Scientist: The target is a toxin from Bdellovibrio, and the sequence may be only one domain of it.
Target sequence: MKRINADKNRKIQRERGHSIEEVVTEGVLLDVRANPKYPKQFVEIYFFKDYVWAVVTAEDPERYITMYKSRKLKKEYGL
Starting nanobody, numbered straight along the chain: QVKLQQSGGGLVQPGGSLRLSCAASESPGDIIFEGWYRQAPGNQRELVATITRFGHIYYADSVKGRFTISRDNAKNTVYLQMNNLEPGDTAVYYCNLRARESPTSRPSYWGQGTQVTVSS

Predicted starting complex, target first:
Amino acid sequence: MKRINADKNRKIQRERGHSIEEVVTEGVLLDVRANPKYPKQFVEIYFFKDYVWAVVTAEDPERYITMYKSRKLKKEYGL
Amino acid sequence: QVKLQQSGGGLVQPGGSLRLSCAASESPGDIIFEGWYRQAPGNQRELVATITRFGHIYYADSVKGRFTISRDNAKNTVYLQMNNLEPGDTAVYYCNLRARESPTSRPSYWGQGTQVTVSS
């Protein structure tokens, strides 16, 4: 599991209702996209609990940065 | 274990074409992302084009309409067709492949780079 700051993880779970760990382990991975602005960052796109979630990750070091729901991505993947 | 072998670069005149290849030495399993990046001297590595498992394709604005990314699953190879090349396309091009080994492991593999030089 990629590392995330513990305080940030609790904030995400409190505000989003789910942890990044839940989404990446229990969700269905739909896609992975690179971030043109930050070449070492990627967006993993999941379907989980009737939403599409974008999980932002980084390399060097490997870590989770943040997570959000996206209606735009849900529409884009026909869900 | 998985090694990416790049080929197809070289010297070309402006307006010319090249096709870059990036072949995996063995099937990396569940490939979820493949991309081409480039780096000119004194610059940061920049994203050029990507193709994902689910068919999403991205191109940088500077190469749209001129470059085409494609994949041959049978050969475990990703290609970058570069048409109408410009001096600003001069760089070392790197391929990147990401796989899924587990719910939490996403190994990333990089090719060693291929020089592309566009000069009259």
């Amino acid at each position: 599991m990629k590392r995330i700051n513990a305080d940030k993880n609790r904030k995400i779970q409190r505000e989003r209702g789910h942890s990044i760990e839940e989404v990446v382990t229990e969700g269905v991975l739909l896609d992975v996209r690179a971030n043109p602005k930050y070449p070492k960052q990627f967006v993993e796109i999941y379907f989980f609990k009737d939403y599409v979630w974008a999980v932002v990750t980084a390399e060097d070091p490997e870590r989770y940065i943040t997570m959000y729901k996206s209606r735009k991505l849900k529409k884009e993947y026909g869900l | 274990q998985v090694k990416l072998q790049q080929s197809g670069g070289g010297l070309v005149q402006p307006g010319g074409s090249l096709r870059l290849s990036c072949a995996a030495s063995e099937s990396p399993g569940d490939i979820i992302f493949e991309g081409w990046y480039r780096q000119a001297p004194g610059n940061q590595r920049e994203l050029v084009a990507t193709i994902t498992r689910f068919g999403h394709i991205y191109y940088a604005d500077s190469v749209k309409g001129r470059f085409t990314i494609s994949r041959d699953n049978a050969k475990n190879t990703v290609y970058l067709q570069m048409n109408n090349l410009e001096p600003g396309d001069t760089a070392v091009y790197y391929c990147n492949l990401r796989a899924r080994e587990s719910p939490t492991s996403r190994p990333s593999y990089w090719g060693q780079g291929t020089q592309v030089t566009v000069s009259s």
Structures and binding effects alike are computed from models, and no experiment has tested them. Does changing arginine 53 to lysine and phenylalanine 54 to tyrosine undermine what the incumbent already does well?

Colleague: No, the variant is predicted to keep pace, so the incumbent stays as it is. Both residues sit in CDR2, the second binding loop. Arg53 has no steady target contact, and neither does Lys53. Phe54 packs on the target's Leu29, Leu30 and Asp31. Tyr54 keeps only Asp31 but adds Tyr77, packing on it and hydrogen-bonding to its backbone. The new contacts plausibly offset the lost ones.

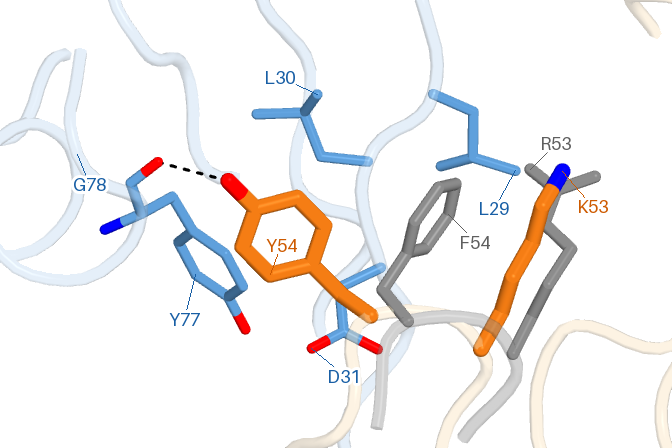
Close-up of arginine 53 to lysine and phenylalanine 54 to tyrosine near target Leu29, Leu30, Asp31 and Tyr77, with old side chains gray, new ones orange and target residues blue. The close-ups each come from a single predicted structure, whose polar contacts are dashed; the description keeps to bonds found in a majority of the models.

Scientist: What's the likely effect of asparagine 96 to isoleucine with proline 103 to methionine?

Colleague: Likely a loss in binding, so the incumbent stands. Both positions are in CDR3, the third binding loop, and both touch the target only lightly: Asn96 at Phe42, Pro103 at Val24 and Thr25. The model gives no reliable placement for the variant, so its new contacts can't be read. Both changes add nonpolar bulk, but nothing here shows which one hurts.

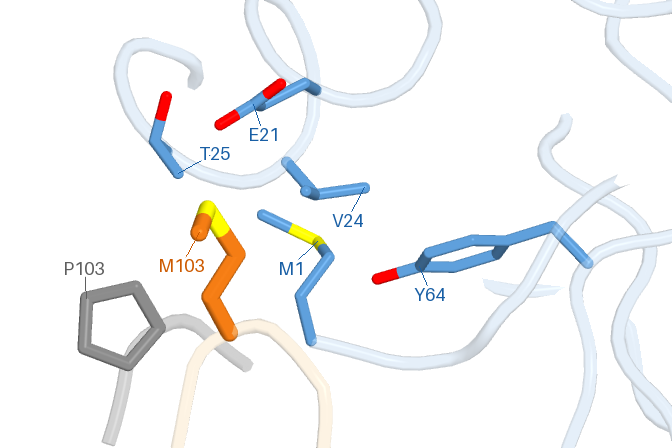
Close-up of proline 103 to methionine, laid onto the earlier design's pose, with target Met1, Val24 and Thr25 among the residues drawn.

Scientist: What happens to binding when the binder carries arginine 53 to glycine, phenylalanine 54 to valine and arginine 106 to aspartate?

Colleague: Binding probably deteriorates, and the incumbent is kept. Arg106, in CDR3, forms a salt bridge with the target's Glu44 and a hydrogen bond to Tyr46. Aspartate is negative, like Glu44, so repulsion is a plausible part of the loss. Valine 54 is also smaller than the phenylalanine it replaces. The variant's pose is too uncertain to divide the blame.

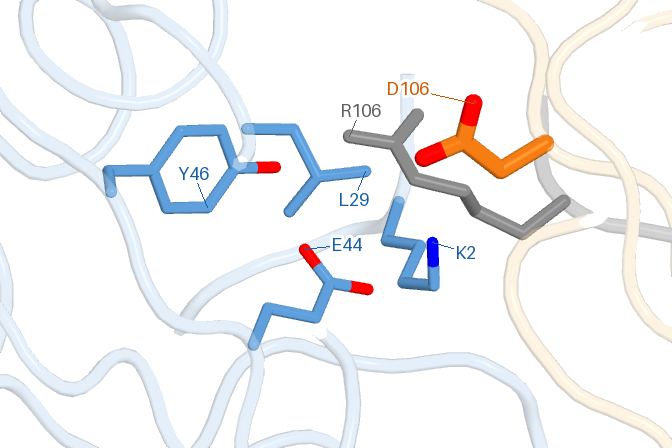
Close-up of arginine 106 to aspartate, with target Lys2, Leu29, Glu44 and Tyr46.

Scientist: Weaker or stronger: the binder with threonine 50 to lysine and arginine 100 to lysine?

Colleague: Weaker, by prediction, so nothing is carried forward. Thr50, in CDR2, only grazes the target's Ala34, while Arg100, in CDR3, packs on Leu29. Lysine keeps the positive charge at 100, so a lost charge there can't be the cause. Beyond that, the contacts don't explain the result, since the variant has no dependable pose.

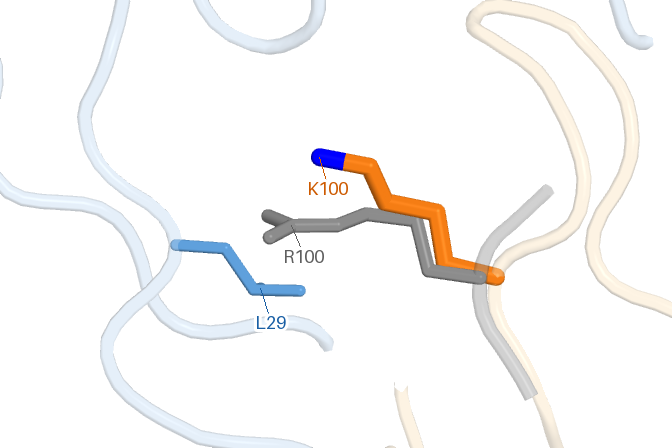
Close-up of arginine 100 to lysine, laid onto the earlier design's pose, with target Leu29.

Scientist: Explain how phenylalanine 33 to isoleucine, arginine 98 to alanine and threonine 104 to serine change binding.

Colleague: They are predicted to erode it, and the incumbent holds. Phe33, in CDR1, the first binding loop, packs on the target's Val32, Ala34 and Phe42. In CDR3, Thr104 packs on Met1, and Arg98 packs on Phe42 and forms a salt bridge with Glu59, despite lying near the like-charged Lys2. Alanine is probably too small and plain to replace what Arg98 does. No trustworthy pose shows how much each change matters.

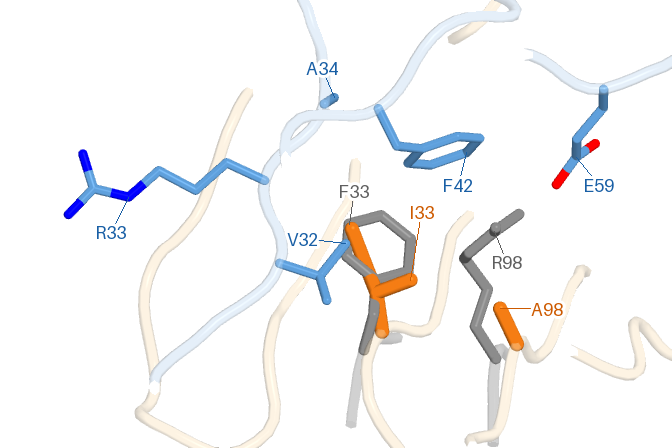
Close-up of phenylalanine 33 to isoleucine and arginine 98 to alanine, with target Val32, Arg33, Ala34, Phe42 and Glu59.

Scientist: Rate threonine 52 to serine, phenylalanine 54 to leucine and tyrosine 58 to phenylalanine, all in CDR2, as a modification.

Colleague: Neutral, most likely, so the incumbent remains. Ser52 keeps threonine's hydrogen bond to the target's Asp31 but loses its packing there. Leu54 gives up Leu29, keeps Leu30 and Asp31, and gains Tyr77 plus a backbone hydrogen bond to Asp31. Arg53's backbone also bonds to Asp31. Phe58 packs on Pro36 just as Tyr58 does, so the tyrosine's hydroxyl is probably not essential.

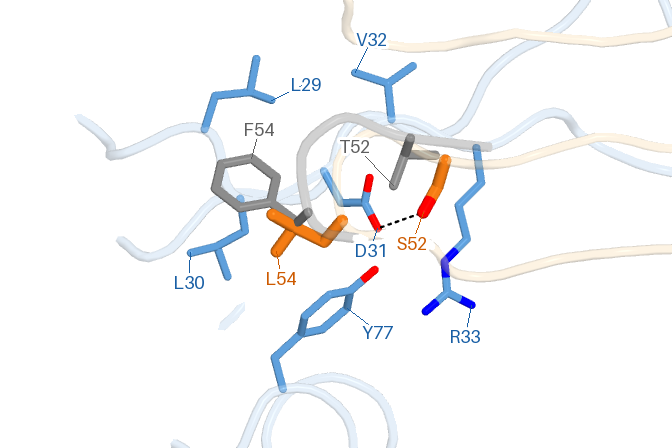
Close-up of threonine 52 to serine and phenylalanine 54 to leucine, with target Leu29, Leu30, Asp31 and Tyr77 among the residues drawn.

Scientist: Do isoleucine 32 to tryptophan, threonine 52 to tryptophan and tyrosine 58 to glutamate undermine the incumbent's strengths?

Colleague: Yes, the prediction is that they do, and the incumbent is unchanged. Ile32, in CDR1, packs on the target's Val32. In CDR2, Thr52 packs on and hydrogen-bonds to Asp31, and Tyr58 packs on Pro36. Two tryptophans add a lot of bulk, which may not fit. With no settled pose, the glutamate could equally be at fault.

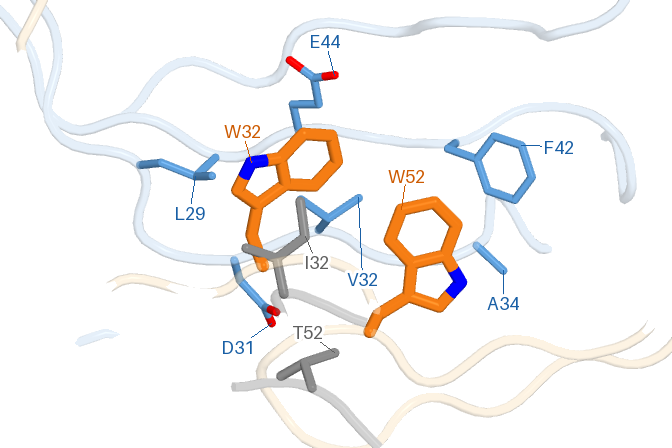
Close-up of isoleucine 32 to tryptophan and threonine 52 to tryptophan, with target Leu29, Asp31, Val32 and Ala34 among the residues drawn.

Scientist: What's the likely effect of threonine 52 to tyrosine with tyrosine 58 to asparagine?

Colleague: Likely a loss, so neither change is kept. The same CDR2 contacts are at stake: Thr52 with the target's Asp31, Tyr58 with Pro36. Tyrosine is much larger than threonine, and crowding at 52 is again a reasonable suspicion. Asparagine also removes the ring that packs on Pro36. The model can't place this variant firmly enough to separate the two.

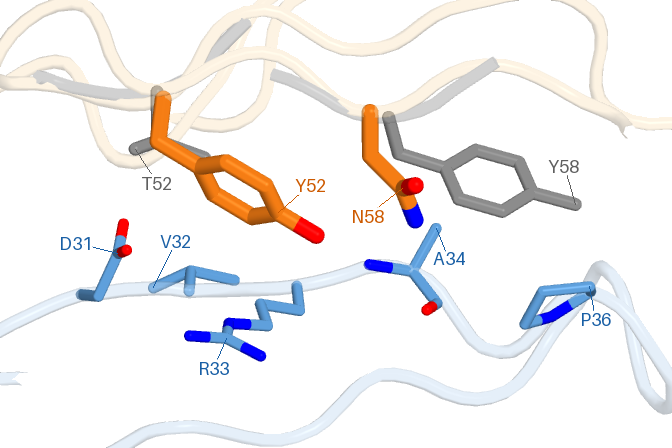
Close-up of threonine 52 to tyrosine and tyrosine 58 to asparagine, laid onto the earlier design's pose, with target Asp31, Arg33 and Pro36 among the residues drawn.

Scientist: What happens to binding with phenylalanine 54 to leucine, threonine 104 to arginine and serine 108 to glycine?

Colleague: It probably deteriorates, and the incumbent stays. Leu54 also appeared in a variant predicted to hold level, so it is unlikely to be the whole problem. In CDR3, Thr104 packs on the target's Met1 and Ser108 hydrogen-bonds to Glu59. Glycine has no side chain to make that bond, which may contribute. The pose is unreliable, so arginine 104 can't be cleared.

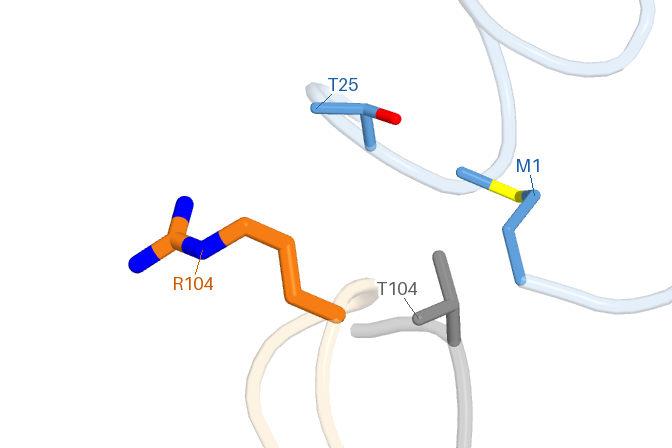
Close-up of threonine 104 to arginine, with target Met1 and Thr25.

Scientist: Weaker or stronger: the binder with proline 103 to alanine and arginine 106 to leucine?

Colleague: Stronger, by prediction, so both CDR3 changes carry forward in a new incumbent. Arg106 gives up its salt bridge with the target's Glu44 and its hydrogen bond to Tyr46. Leu106 packs on Leu29 and Glu44 instead, and a nonpolar side chain plausibly suits Leu29. Ala103 still grazes Val24 but no longer Thr25. Elsewhere, Ile32 gains packing on Asp31 while Thr104 loses Met1. The two changes came together, so neither earns sole credit.

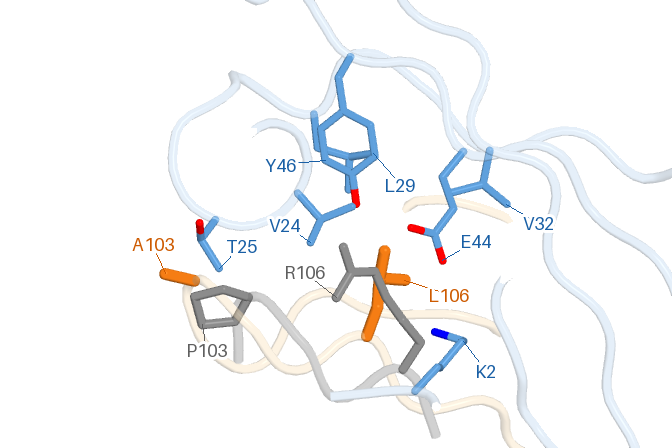
Close-up of proline 103 to alanine and arginine 106 to leucine, with target Val24, Thr25, Leu29, Glu44 and Tyr46 among the residues drawn.

Scientist: On that incumbent, explain how isoleucine 32 to leucine, phenylalanine 33 to leucine and histidine 56 to phenylalanine change binding.

Colleague: They are predicted to boost it, and all three carry forward. In CDR1, Leu32 keeps the target's Leu29 and Val32 but drops Asp31, while Leu33 keeps all of Phe33's partners: Val32, Arg33, Ala34 and Phe42. In CDR2, His56 packs only on Arg33, whereas Phe56 also reaches Glu76 and Tyr77. An aromatic ring beside Tyr77 is a plausible source of gain. The backbones of Arg53 and Phe54 now bond to Asp31, and Thr104 regains Met1. Against that, Arg53's side chain loses its bond to Leu29's backbone, and Trp110 loses Glu59.

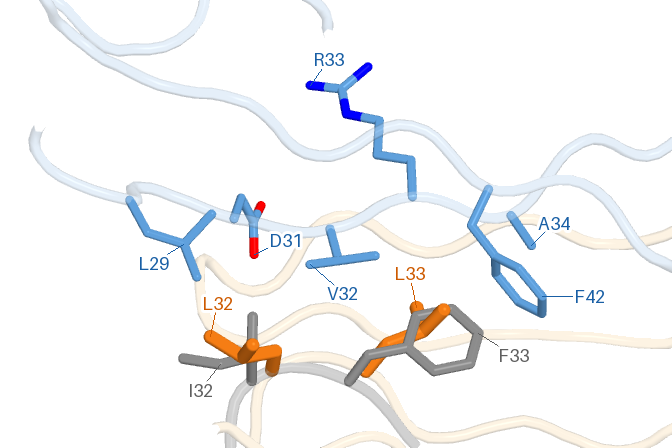
Close-up of isoleucine 32 to leucine and phenylalanine 33 to leucine, with target Leu29, Val32, Ala34 and Phe42 among the residues drawn.

Scientist: Rate phenylalanine 54 to leucine, arginine 98 to tyrosine and leucine 106 to threonine as a modification.

Colleague: Beneficial, most likely, and the variant becomes the incumbent. Arg98 packs on the target's Phe42 and has its salt bridge with Glu59. Tyr98 trades that bridge for packing on Val32, Phe42 and Glu44 and hydrogen bonds to Glu44 and Thr57. Tyrosine probably suits this mixed patch because it has both a ring and a hydroxyl. Thr106 loses Leu29 but hydrogen-bonds to Lys2 and Glu44, with a further backbone bond to Lys2. Leu54 loses Leu30 and keeps Asp31 and Tyr77. Trp110 regains its bond to Glu59. The gain belongs to the set.

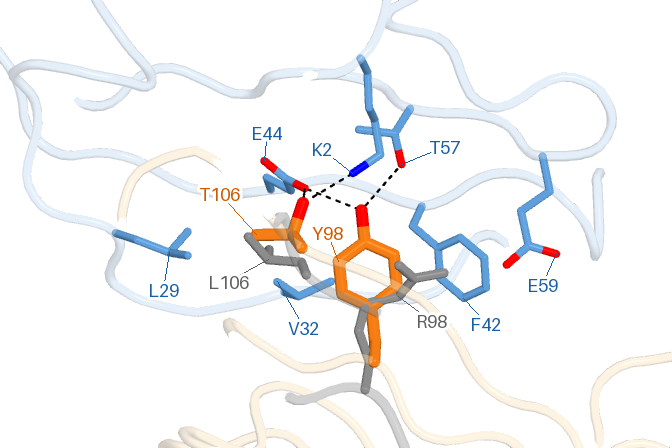
Close-up of arginine 98 to tyrosine and leucine 106 to threonine, with target Lys2, Val32, Phe42, Glu44 and Thr57 among the residues drawn.

Scientist: Do phenylalanine 56 to aspartate and asparagine 96 to alanine undermine this incumbent?

Colleague: Yes, and by a large margin in the predictions, so it stays as it is. Phe56 packs on the target's Arg33 and Tyr77, and Asn96 now packs on Phe42. Aspartate has no ring to set against Tyr77, which may matter. The variant can't be placed with confidence, so alanine 96 may share the blame.

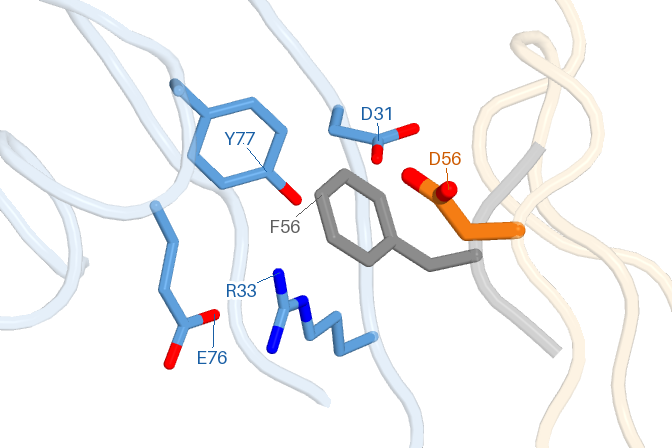
Close-up of phenylalanine 56 to aspartate, laid onto the earlier design's pose, with target Asp31, Arg33, Glu76 and Tyr77.

Scientist: What's the likely effect of tyrosine 58 to histidine, tyrosine 98 to tryptophan and threonine 104 to leucine?

Colleague: Likely a large loss, so the incumbent stands. His58 still packs on the target's Pro36. Trp98 keeps Val32 and Phe42 but loses Glu44 and both hydrogen bonds, plausibly because it lacks tyrosine's hydroxyl. Leu104 swaps Met1 for Thr25. Leu54's backbone bond to Asp31 also goes, as do Thr106's backbone bond to Lys2 and its packing on Glu44.

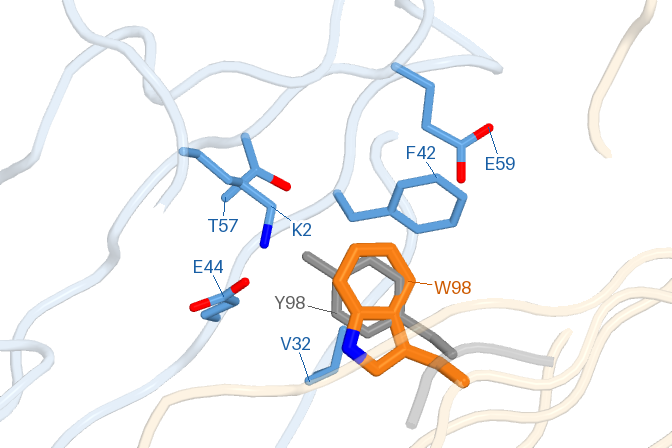
Close-up of tyrosine 98 to tryptophan, with target Val32, Phe42, Glu44 and Thr57 among the residues drawn.

Scientist: What happens to binding with leucine 32 to valine, leucine 33 to histidine and arginine 100 to phenylalanine?

Colleague: It probably deteriorates sharply, and none of these is kept. Val32 loses the target's Leu29. His33 loses packing on Ala34, though it hydrogen-bonds to that residue's backbone. A polar histidine probably suits the nonpolar Val32 and Phe42 less well than leucine. Phe100 still packs on Leu29. Elsewhere, Leu54's backbone bond to Asp31, Tyr98's bond to Thr57 and Thr104's packing on Met1 disappear.

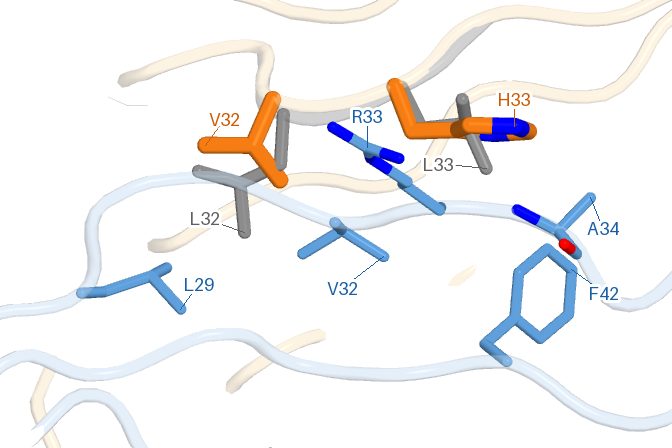
Close-up of leucine 32 to valine and leucine 33 to histidine, with target Leu29, Val32, Ala34 and Phe42 among the residues drawn.

Scientist: Weaker or stronger: the binder with phenylalanine 56 to valine and proline 107 to methionine?

Colleague: Much weaker, by prediction, so the incumbent remains. Val56 loses the target's Tyr77 and only brushes Asp31 and Arg33, probably because it is smaller and has no ring. In CDR3, Met107 adds a faint touch on Lys2 to proline's faint one on Glu62. Leu54's backbone bond to Asp31 is lost too.

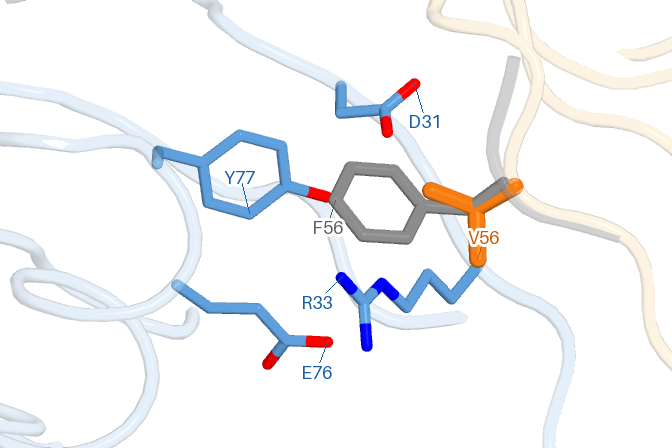
Close-up of phenylalanine 56 to valine, with target Asp31, Arg33, Glu76 and Tyr77.

Scientist: Explain how threonine 50 to leucine, phenylalanine 56 to methionine and arginine 100 to leucine change binding.

Colleague: They are predicted to erode it badly, and the incumbent is retained. Methionine is nonpolar like phenylalanine but not aromatic, so the missing ring may matter at 56. Thr50 has only its light touch on the target's Ala34 to lose, and Arg100 its packing on Leu29. Without a dependable pose, the shares can't be told apart.

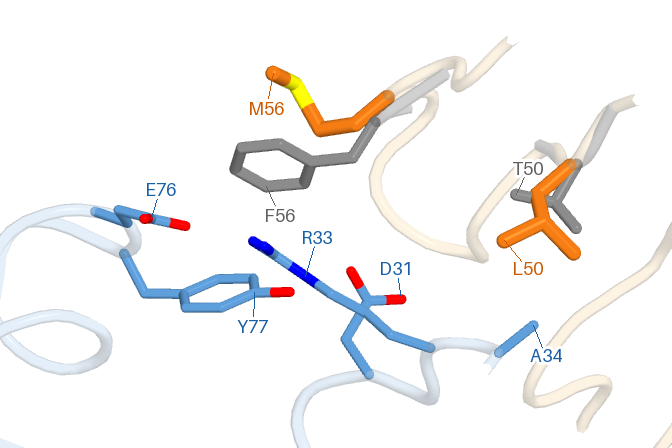
Close-up of threonine 50 to leucine and phenylalanine 56 to methionine, laid onto the earlier design's pose, with target Ala34, Arg33 and Tyr77 among the residues drawn.

Scientist: Rate leucine 33 to valine with threonine 104 to serine.

Colleague: Harmful, most likely, and by a wide margin, so neither is adopted. Val33 keeps the target's Val32 and Phe42 but loses Arg33 and Ala34, plausibly because it is smaller than leucine. Ser104 leaves just a trace of contact with Met1. Leu54's backbone bond to Asp31 vanishes as well.

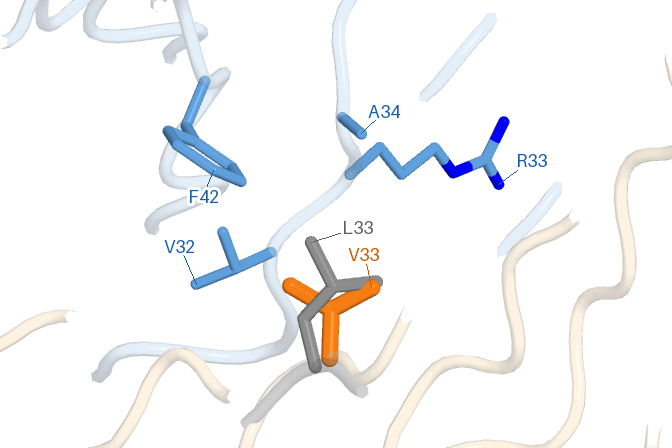
Close-up of leucine 33 to valine, with target Val32, Arg33, Ala34 and Phe42.

Scientist: Do leucine 33 to alanine and arginine 100 to asparagine undermine the incumbent?

Colleague: Yes, heavily, according to the predictions, and the incumbent is unchanged. Alanine is smaller still than valine, so it probably can't cover the target's Val32, Arg33, Ala34 and Phe42 as leucine does. Asparagine also replaces the Arg100 that packs on Leu29. The pose is again too unsure to separate them.

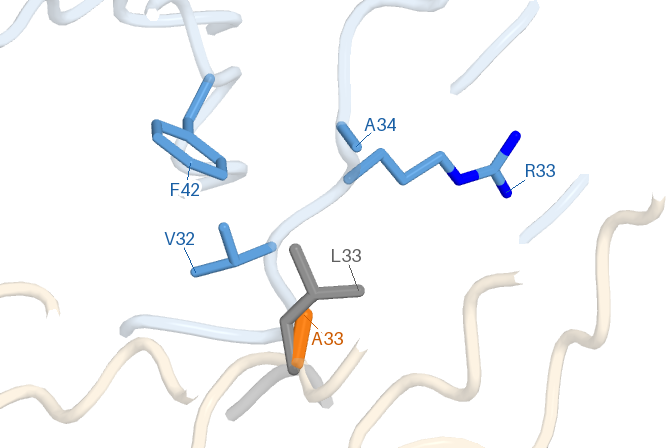
Close-up of leucine 33 to alanine, laid onto the earlier design's pose, with target Val32, Arg33, Ala34 and Phe42.

Scientist: Which design stands as the overall best?

Colleague: The incumbent with Leu32, Leu33, Leu54, Phe56, Tyr98, Ala103 and Thr106, predicted to bind far more strongly than the start.
Final sequence: QVKLQQSGGGLVQPGGSLRLSCAASESPGDILLEGWYRQAPGNQRELVATITRLGFIYYADSVKGRFTISRDNAKNTVYLQMNNLEPGDTAVYYCNLYARESATSTPSYWGQGTQVTVSS

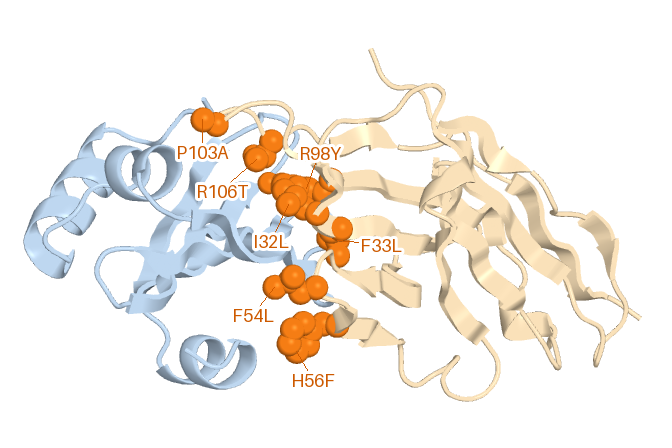
The whole final complex, with the target pale blue, the binder pale orange and the side chains that differ from the start shown as orange spheres.

Scientist: So what does this target want from a binder?

Colleague: The predictions favor leucine at 32 and 33, against the target's Leu29, Val32, Ala34 and Phe42. Smaller or polar replacements at 33 all fall in losing variants. Position 56 favors phenylalanine, on Arg33 and Tyr77; aspartate, valine and methionine all coincide with large losses. Position 98 favors tyrosine, which combines packing on Val32 and Phe42 with hydrogen bonds to Glu44 and Thr57.

At 52, keep a small hydroxyl side chain for Asp31; serine holds level, while tryptophan and tyrosine sit in losing variants. At 58, an aromatic ring on Pro36 looks sensible, with phenylalanine as good as tyrosine, though histidine appears in a loss. Position 54 tolerates leucine or tyrosine. At 106, avoid a negative charge near Glu44; leucine and then threonine both come with gains.

Leave Arg100 and Thr104 alone, since every replacement tried there falls in a losing variant. Ser108, with its bond to Glu59, also looks worth keeping. All these changes were made in groups, so each lesson about a single position is a lead, not a proof.